The target is CutA, a divalent-cation tolerance protein from Burkholderiales.

Target sequence: MDDDVLLVMTNVPNLTVAKTVSRYLVGQGMAACVNIQPGVKSYYRWEGVIRQANETTLLVKTTRERYADVEAAIKALSPYDLPEIVALPVEQGLPAYLEWVRAETRAVTVIQTKK

Starting minibinder, 79 residues: QTLAEFLAGYTNEQKADALLSIIVNYDLERGKKPVVPSDEEFDSYFASEEGIDELVKRFIGKDGSLTEEEKEKVEKILQ

Co-folded model of the target and the binder:
């Protein structure tokens, strides 16, 4: 369902980027809420080398309808060449909370510029 | 009403939140990677009417004013 609630996870390099992404997503109505979790240690292989990094995780509460907008915004605002972006469907949740997420992310009427 | 007058009743954080989307969208619409002021830079710009005009000029590419559409976007965020 287009209004299915998704938990979108992404990592960014620091709080400055995390704050920018969070402000943009919420301000645009693309996310109802973003949790910012600093202090994440990441281990990964990149270009043949095992690396580690200190990162900040974003937990984005949104809907299937808005996922493409969320993905595009993260790609635009992240400094990473390949940002980590994954979505998990929310199987169950407090009904009022889930409805709040749907309401806060419901797409508004597209403004058509007439010539 | 100038943008400075419109924003005068808000905290710097509220002002930054309202303008962030316009700044980001200005770059995105031009196919550019967004450049966003730091919190310290926002605070500095918000210290005066001249600072706000400079922020709009530098980051939104305007002569110190927003379009009516941009003003409506700011108002929605500040509500």
């Amino acid at each position: 369902m287009d209004d299915d609630v998704l938990l979108v996870m992404t990592n960014v390099p620091n709080l400055t980027v995390a704050k920018t992404v969070s402000r943009y997503l919420v301000g645009q109505g693309m996310a109802a809420c973003v949790n910012i979790q600093p202090g994440v240690k990441s281990y990964y292989r990149w270009e043949g080398v095992i690396r580690q990094a200190n990162e900040t995780t974003l937990l984005v509460k949104t809907t299937r309808e808005r996922y493409a907008d969320v993905e595009a915004a993260i790609k635009a605002l992240s400094p990473y060449d390949l940002p980590e972006i994954v979505a998990l469907p929310v199987e169950q949740g407090l009904p009022a909370y889930l409805e709040w997420v749907r309401a806060e992310t419901r797409a508004v009427t597209v403004i058509q510029t007439k010539k | 009403q100038t943008l400075a007058e419109f924003l005068a009743g808000y905290t710097n954080e509220q002002k930054a939140d309202a303008l962030l989307s316009i700044i980001v969208n200005y770059d995105l619409e031009r196919g550019k990677k967004p450049v966003v002021p730091s919190d310290e830079e926002f605070d500095s710009y918000f210290a005066s009417e001249e600072g706000i005009d400079e922020l709009v000029k530098r980051f939104i590419g305007k002569d110190g004013s927003l379009t009516e559409e941009e003003k409506e976007k700011v108002e929605k965020i500040l509500q």

The site is mostly helical, spanning the target's T16, K19, T20, R23, Y24, G27 and Q28, together with K75 to S78. At the start, the binder's second helix lies against R23 and Y24, its following loop reaches K75 to S78, and its D39 pairs with K19 and R23. All structures here are modelled, so every effect on binding is a prediction, not a measurement.

Every swap is in the binder, and each mutant is compared with the parent, the best design so far.

## Mutant 1

Q: What does E13→W + K33→V + D39→W do?

A: Computed binding goes down sharply, and the mutant cannot be placed reliably. In the parent, D39 forms salt bridges with the target's K19 and R23, K33 hydrogen-bonds to the target backbone at K75, A76 and S78, and E13 grazes R23. Losing charged groups and adding bulk could both hurt.

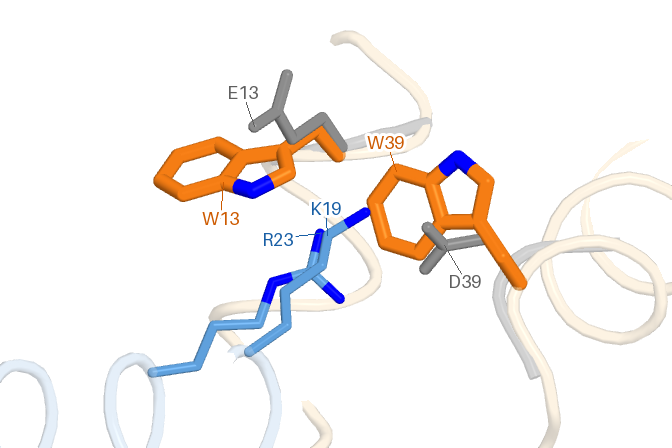
D39→W and E13→W near target K19 and R23, overlaid on the parent's pose, with old side chains gray, new ones orange and target residues blue. Throughout, dashed lines are the polar contacts of just the one model drawn; the text counts only contacts that most of the models share.

## Mutant 2

Q: How does P34→M fare?

A: The modelled interface deteriorates badly, leaving no trustworthy pose. The binder's P34 rests against the target's L77. Proline restricts the backbone, so a flexible methionine may loosen the loop that presents K33.

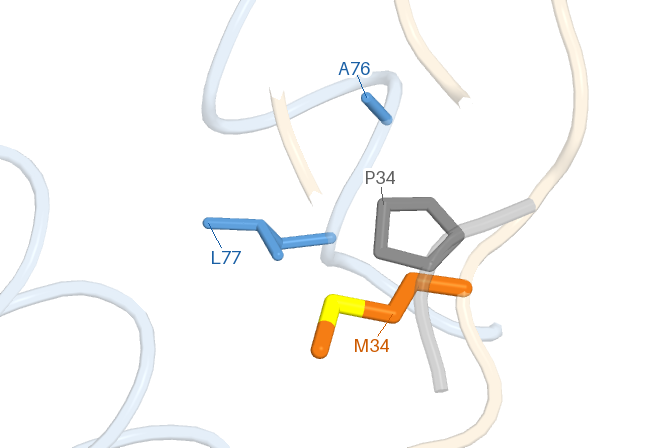
P34→M beside target A76 and L77.

## Mutant 3

Q: What follows from E13→Y + L20→F + L28→M?

A: This is expected to be a much weaker binder, with no dependable placement. The parent's L20 sits against the target's R23 and Y24, while E13 and L28 only brush the site. Phenylalanine may crowd the interface, but the swaps cannot be separated.

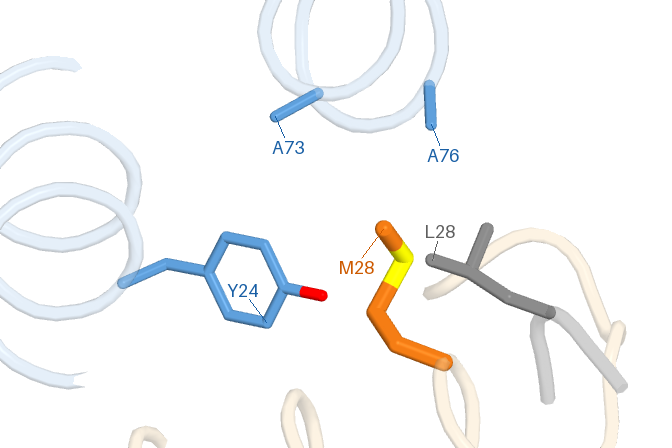
L28→M near target Y24, A73 and A76.

## Mutant 4

Q: And A16→G + L20→S + S21→D + P34→I?

A: The modelled interaction gets far weaker, and the pose is uncertain. The swaps replace binder residues that meet the target's R23 (A16, L20), Y24 (L20, S21), Q28 (S21) and L77 (P34). Glycine can destabilize a helix and serine offers little nonpolar surface, though losing the proline might suffice.

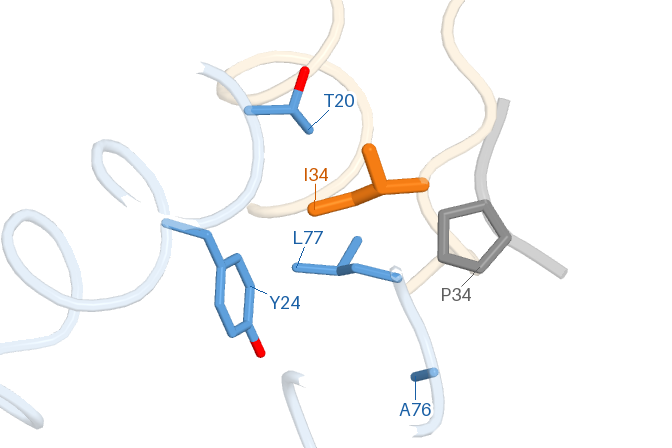
P34→I with target T20, Y24, A76 and L77.

## Mutant 5

Q: What happens with N25→D?

A: Computed binding goes up greatly, and this mutant becomes the parent. The binder's N25 hydrogen-bonds to the target's Y24, whereas D25 bonds to both Y24 and Q28. A carboxylate is a strong acceptor, which probably suits the tyrosine hydroxyl and glutamine amide. Elsewhere, the binder's E13 gains a salt bridge to target K19, and its S21 stops pressing against Y24.

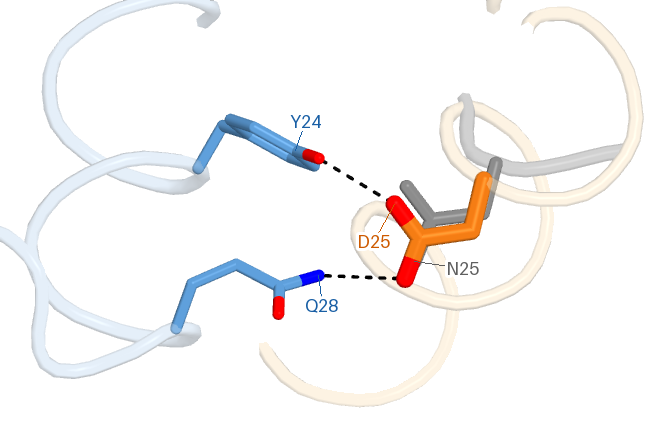
N25→D beside target Y24 and Q28.

## Mutant 6

Q: Where does D39→S take the design?

A: The modelled interface deteriorates severely. The binder's D39 forms salt bridges with the target's K19 and R23, but short, neutral serine only skims R23. The bridge from binder E13 to K19 also disappears. This isolated swap suggests that the basic patch needs an acid at position 39.

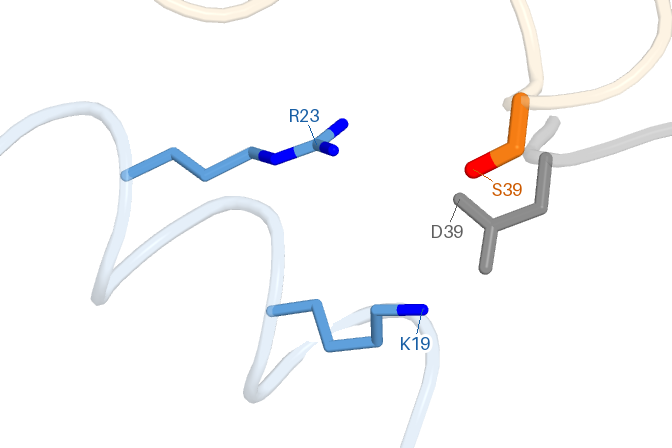
D39→S near target K19 and R23.

## Mutant 7

Q: What is the effect of V36→T?

A: Computed binding is essentially unchanged, and the parent keeps valine. The binder's V36 grazes the target's T20, and threonine settles more firmly against it. Their similar branched shapes may explain why either serves in this loop.

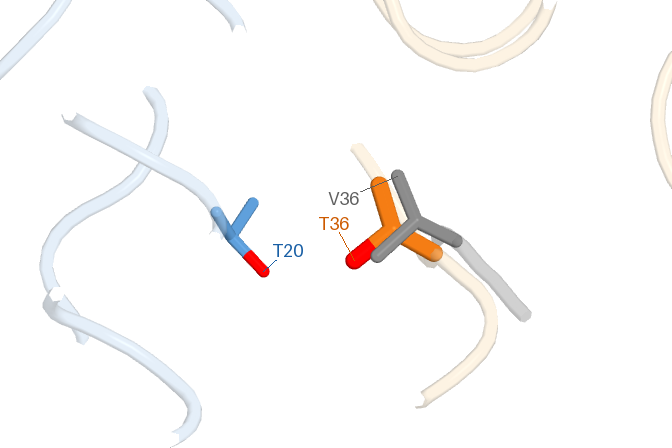
V36→T beside target T20.

## Mutant 8

Q: What comes of E13→D + L20→V + D39→E?

A: The modelled interaction gets stronger, and all three swaps carry forward. The binder's D13 gives up the salt bridge to target K19, keeps the one to R23 and adds a backbone hydrogen bond with R23. V20 holds on to the target's R23 and Y24 but not T20, and E39 preserves the bridges to K19 and R23.

The binder's A16 now nestles against R23, and its V36 against T20. Shorter side chains may let the helix sit closer, although no single swap can take the credit.

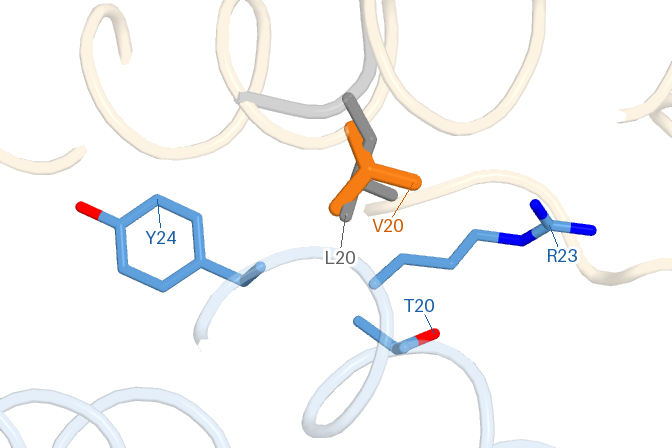
L20→V with target T20, R23 and Y24.

## Mutant 9

Q: How does the design respond to I60→M?

A: Computed binding goes down. Neither side chain at this position in the binder's fourth helix keeps contact with the target, yet binder D13 loses its backbone hydrogen bond with target R23. The effect may travel through the binder's own packing.

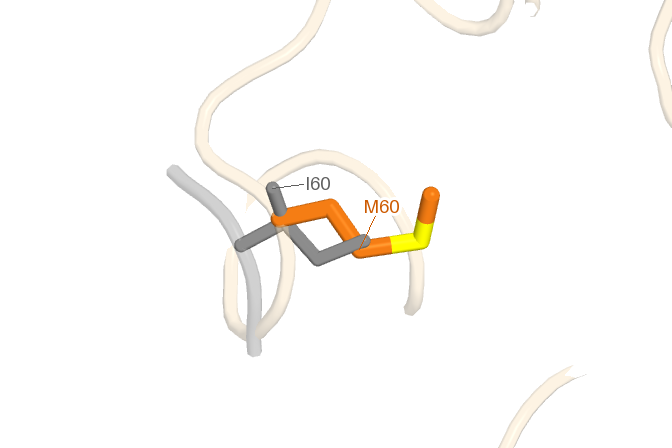
I60→M, with no target residue close enough to draw.

## Mutant 10

Q: What about D17→F + S21→L + E39→A + K76→Y?

A: The mutant is expected to be a far weaker binder. F17 and L21 reach the target's G27 and lie along R23 and Y24 respectively, but D17's salt bridge to R23 and S21's hydrogen bond to Q28 are gone. A39 abandons the target's K19 and R23, Y76 makes no lasting contact, and the binder's D13, A16 and V20 lose contacts too. Nonpolar surface apparently fails to replace the polar pairings.

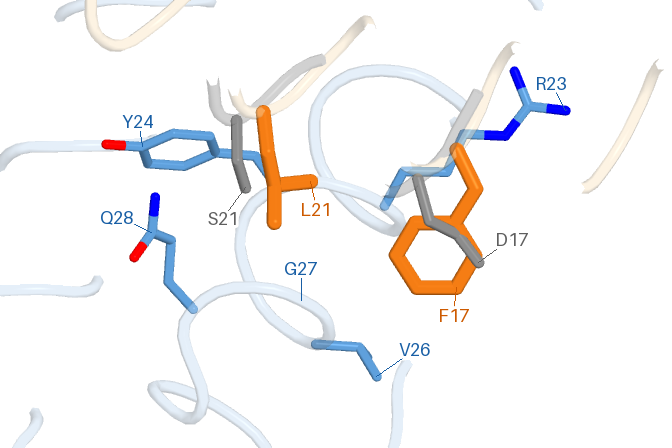
S21→L and D17→F near target R23, Y24, G27 and Q28.

## Mutant 11

Q: What results from V20→L + S21→M + S38→T + I77→L?

A: The modelled interface deteriorates markedly. L20 trades the target's Y24 for T20, and M21 touches Q28 without serine's hydrogen bond. T38 loses a faint contact with target T16, while binder L77 eases away from target G27. The binder's P34 gains a contact, but its A16, K33 and V36 lose theirs with R23, A76 and T20, suggesting that the larger side chains disturb the fit.

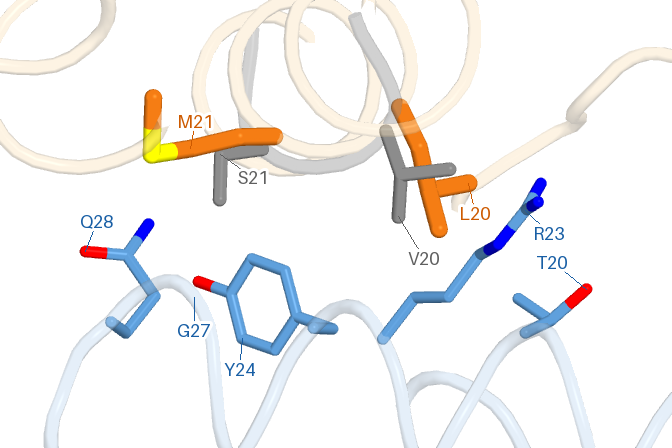
V20→L and S21→M with target T20, R23, Y24, G27 and Q28.

## Mutant 12

Q: How does D13→Y + A16→G + E39→L turn out?

A: Computed binding goes down steeply. Y13 retains the backbone hydrogen bond with the target's R23 and L39 still lies against K19, but both positions lose their salt bridges. G16 lacks the methyl group that met R23. Lost charge pairing is a likely cause, consistent with D39→S.

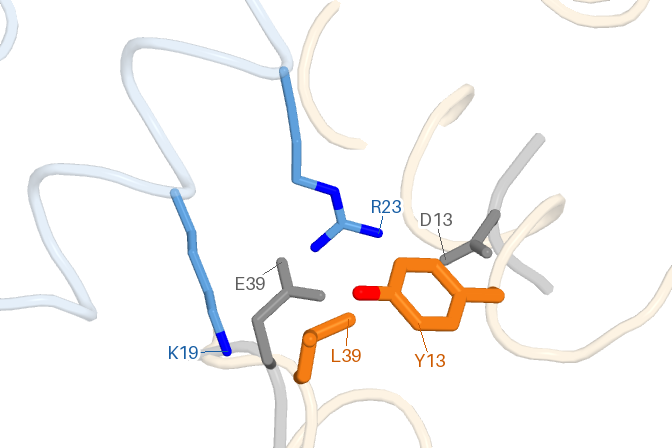
E39→L and D13→Y near target K19 and R23.

## Mutant 13

Q: What does D27→Q bring?

A: The modelled interaction gets weaker. Neither residue at binder position 27 steadily touches the target, though binder D13 loses its backbone hydrogen bond with target R23 and binder K33 its packing against A76. The contacts do not explain how the swap causes this.

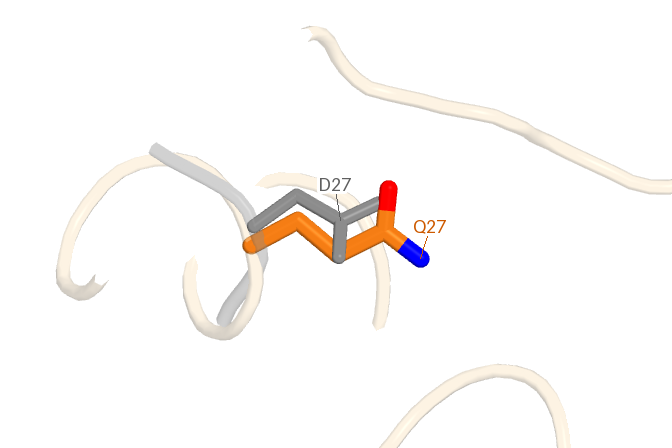
D27→Q, with no target residue near enough to show.

## Mutant 14

Q: And K62→R?

A: Computed binding stays about level, so the parent stands. The swap conserves a positive charge in a binder loop that has no lasting contact with the target before or after.

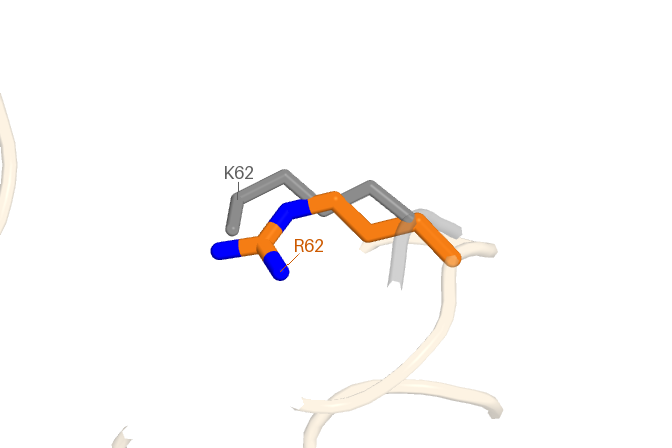
K62→R, with no target residue in drawing range.

## Mutant 15

Q: What happens with I77→H?

A: A much weaker binder is expected. Like isoleucine, histidine lies against the target's G27, and it adds a hydrogen bond to that backbone. The binder's P34 also gains contact with target A76, but its D13 loses the backbone hydrogen bond with R23 and its A16 slips off R23. The ring may shift the binder, so that a local gain costs more elsewhere.

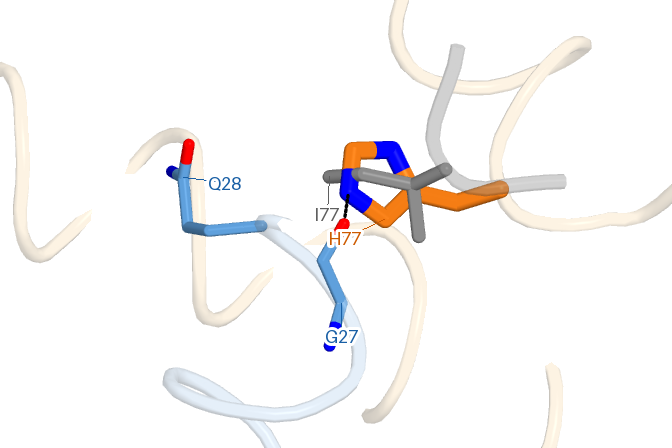
I77→H beside target G27 and Q28.

## Mutant 16

Q: What is the outcome of Y10→R + K57→E + K76→L + I77→V?

A: The modelled interface improves, and this mutant becomes the parent. V77 keeps isoleucine's contact with the target's G27, and L76 brushes G27 where lysine brushed V108. Binder positions 10 and 57 have no steady target contact either way. A compact valine or a more negative net charge might help, but the contacts do not settle which swap matters.

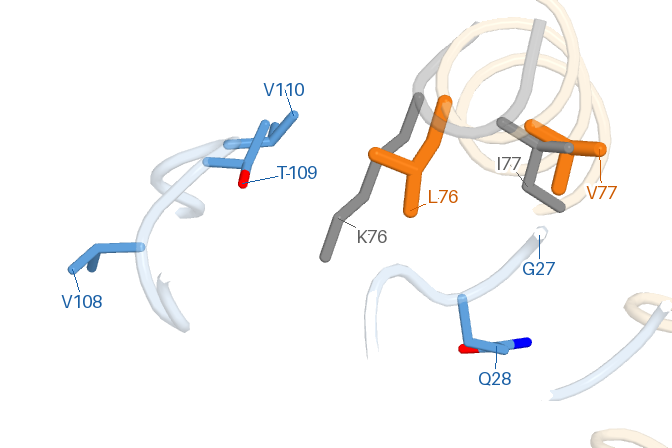
K76→L and I77→V near target G27, Q28 and V108 to V110.

## Mutant 17

Q: What does D13→E + V20→L + D25→R do?

A: Computed binding goes down by a wide margin. R25 loses aspartate's hydrogen bonds to the target's Y24 and Q28, and E13 merely grazes R23. L20 still meets R23 and Y24, but the binder's A16 no longer rests on R23. Since E13 and L20 both appear in an earlier parent, the charge reversal is a natural suspect, though it is not tested alone.

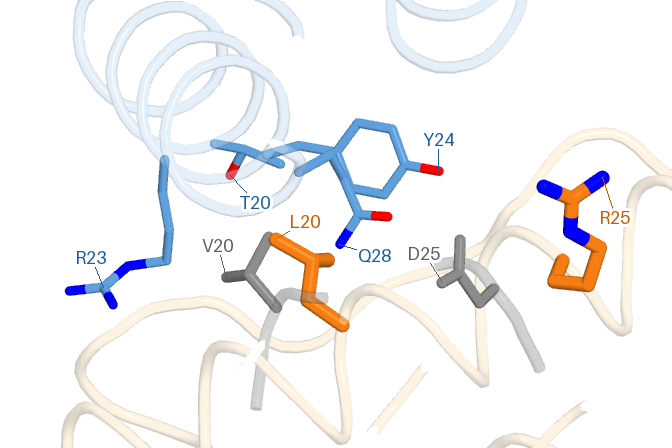
V20→L and D25→R with target T20, R23, Y24 and Q28.

## The final design

Mutant 16 is the best overall, with a confidently modelled interface and far stronger predicted binding than the start. It carries Y10→R + E13→D + L20→V + N25→D + D39→E + K57→E + K76→L + I77→V.

Final sequence: QTLAEFLAGRTNDQKADALVSIIVDYDLERGKKPVVPSEEEFDSYFASEEGIDELVERFIGKDGSLTEEEKEKVELVLQ

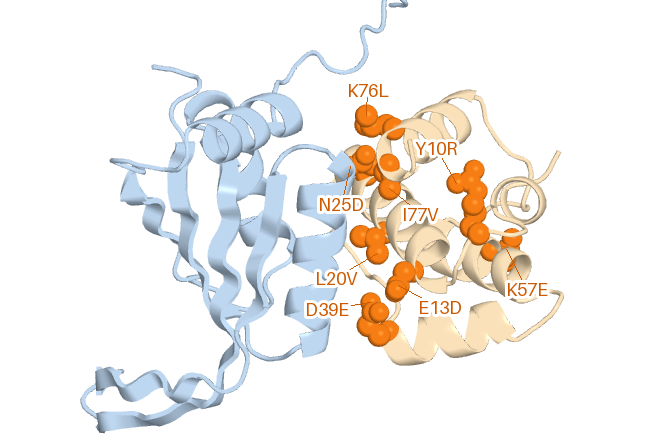
The final complex, with the target pale blue, the binder pale orange and side chains that differ from the start as orange spheres.

## What this target wants

The predictions favor acids facing the target's K19 and R23, at binder positions 13, 17 and 39, with the clearest evidence at 39. They also favor aspartate at 25, bonding to the target's Y24 and Q28. The binder's S21 adds a hydrogen bond to Q28.

Compact nonpolar side chains complete the modelled fit: the binder's A16, V20 and V24 along target R23, Y24 and L77, its V77 against G27, and valine or threonine at 36 against T20. In the binder's loop, P34 appears important and K33 bonds to the target backbone.

The predictions argue against removing the acid at 39, replacing P34 or putting histidine at 77. Bulky residues at 13, 20 and 21 and arginine at 25 also look unfavorable, though only in combined swaps. Even positions without steady target contact deserve care, since computed binding goes down with I60→M and with D27→Q.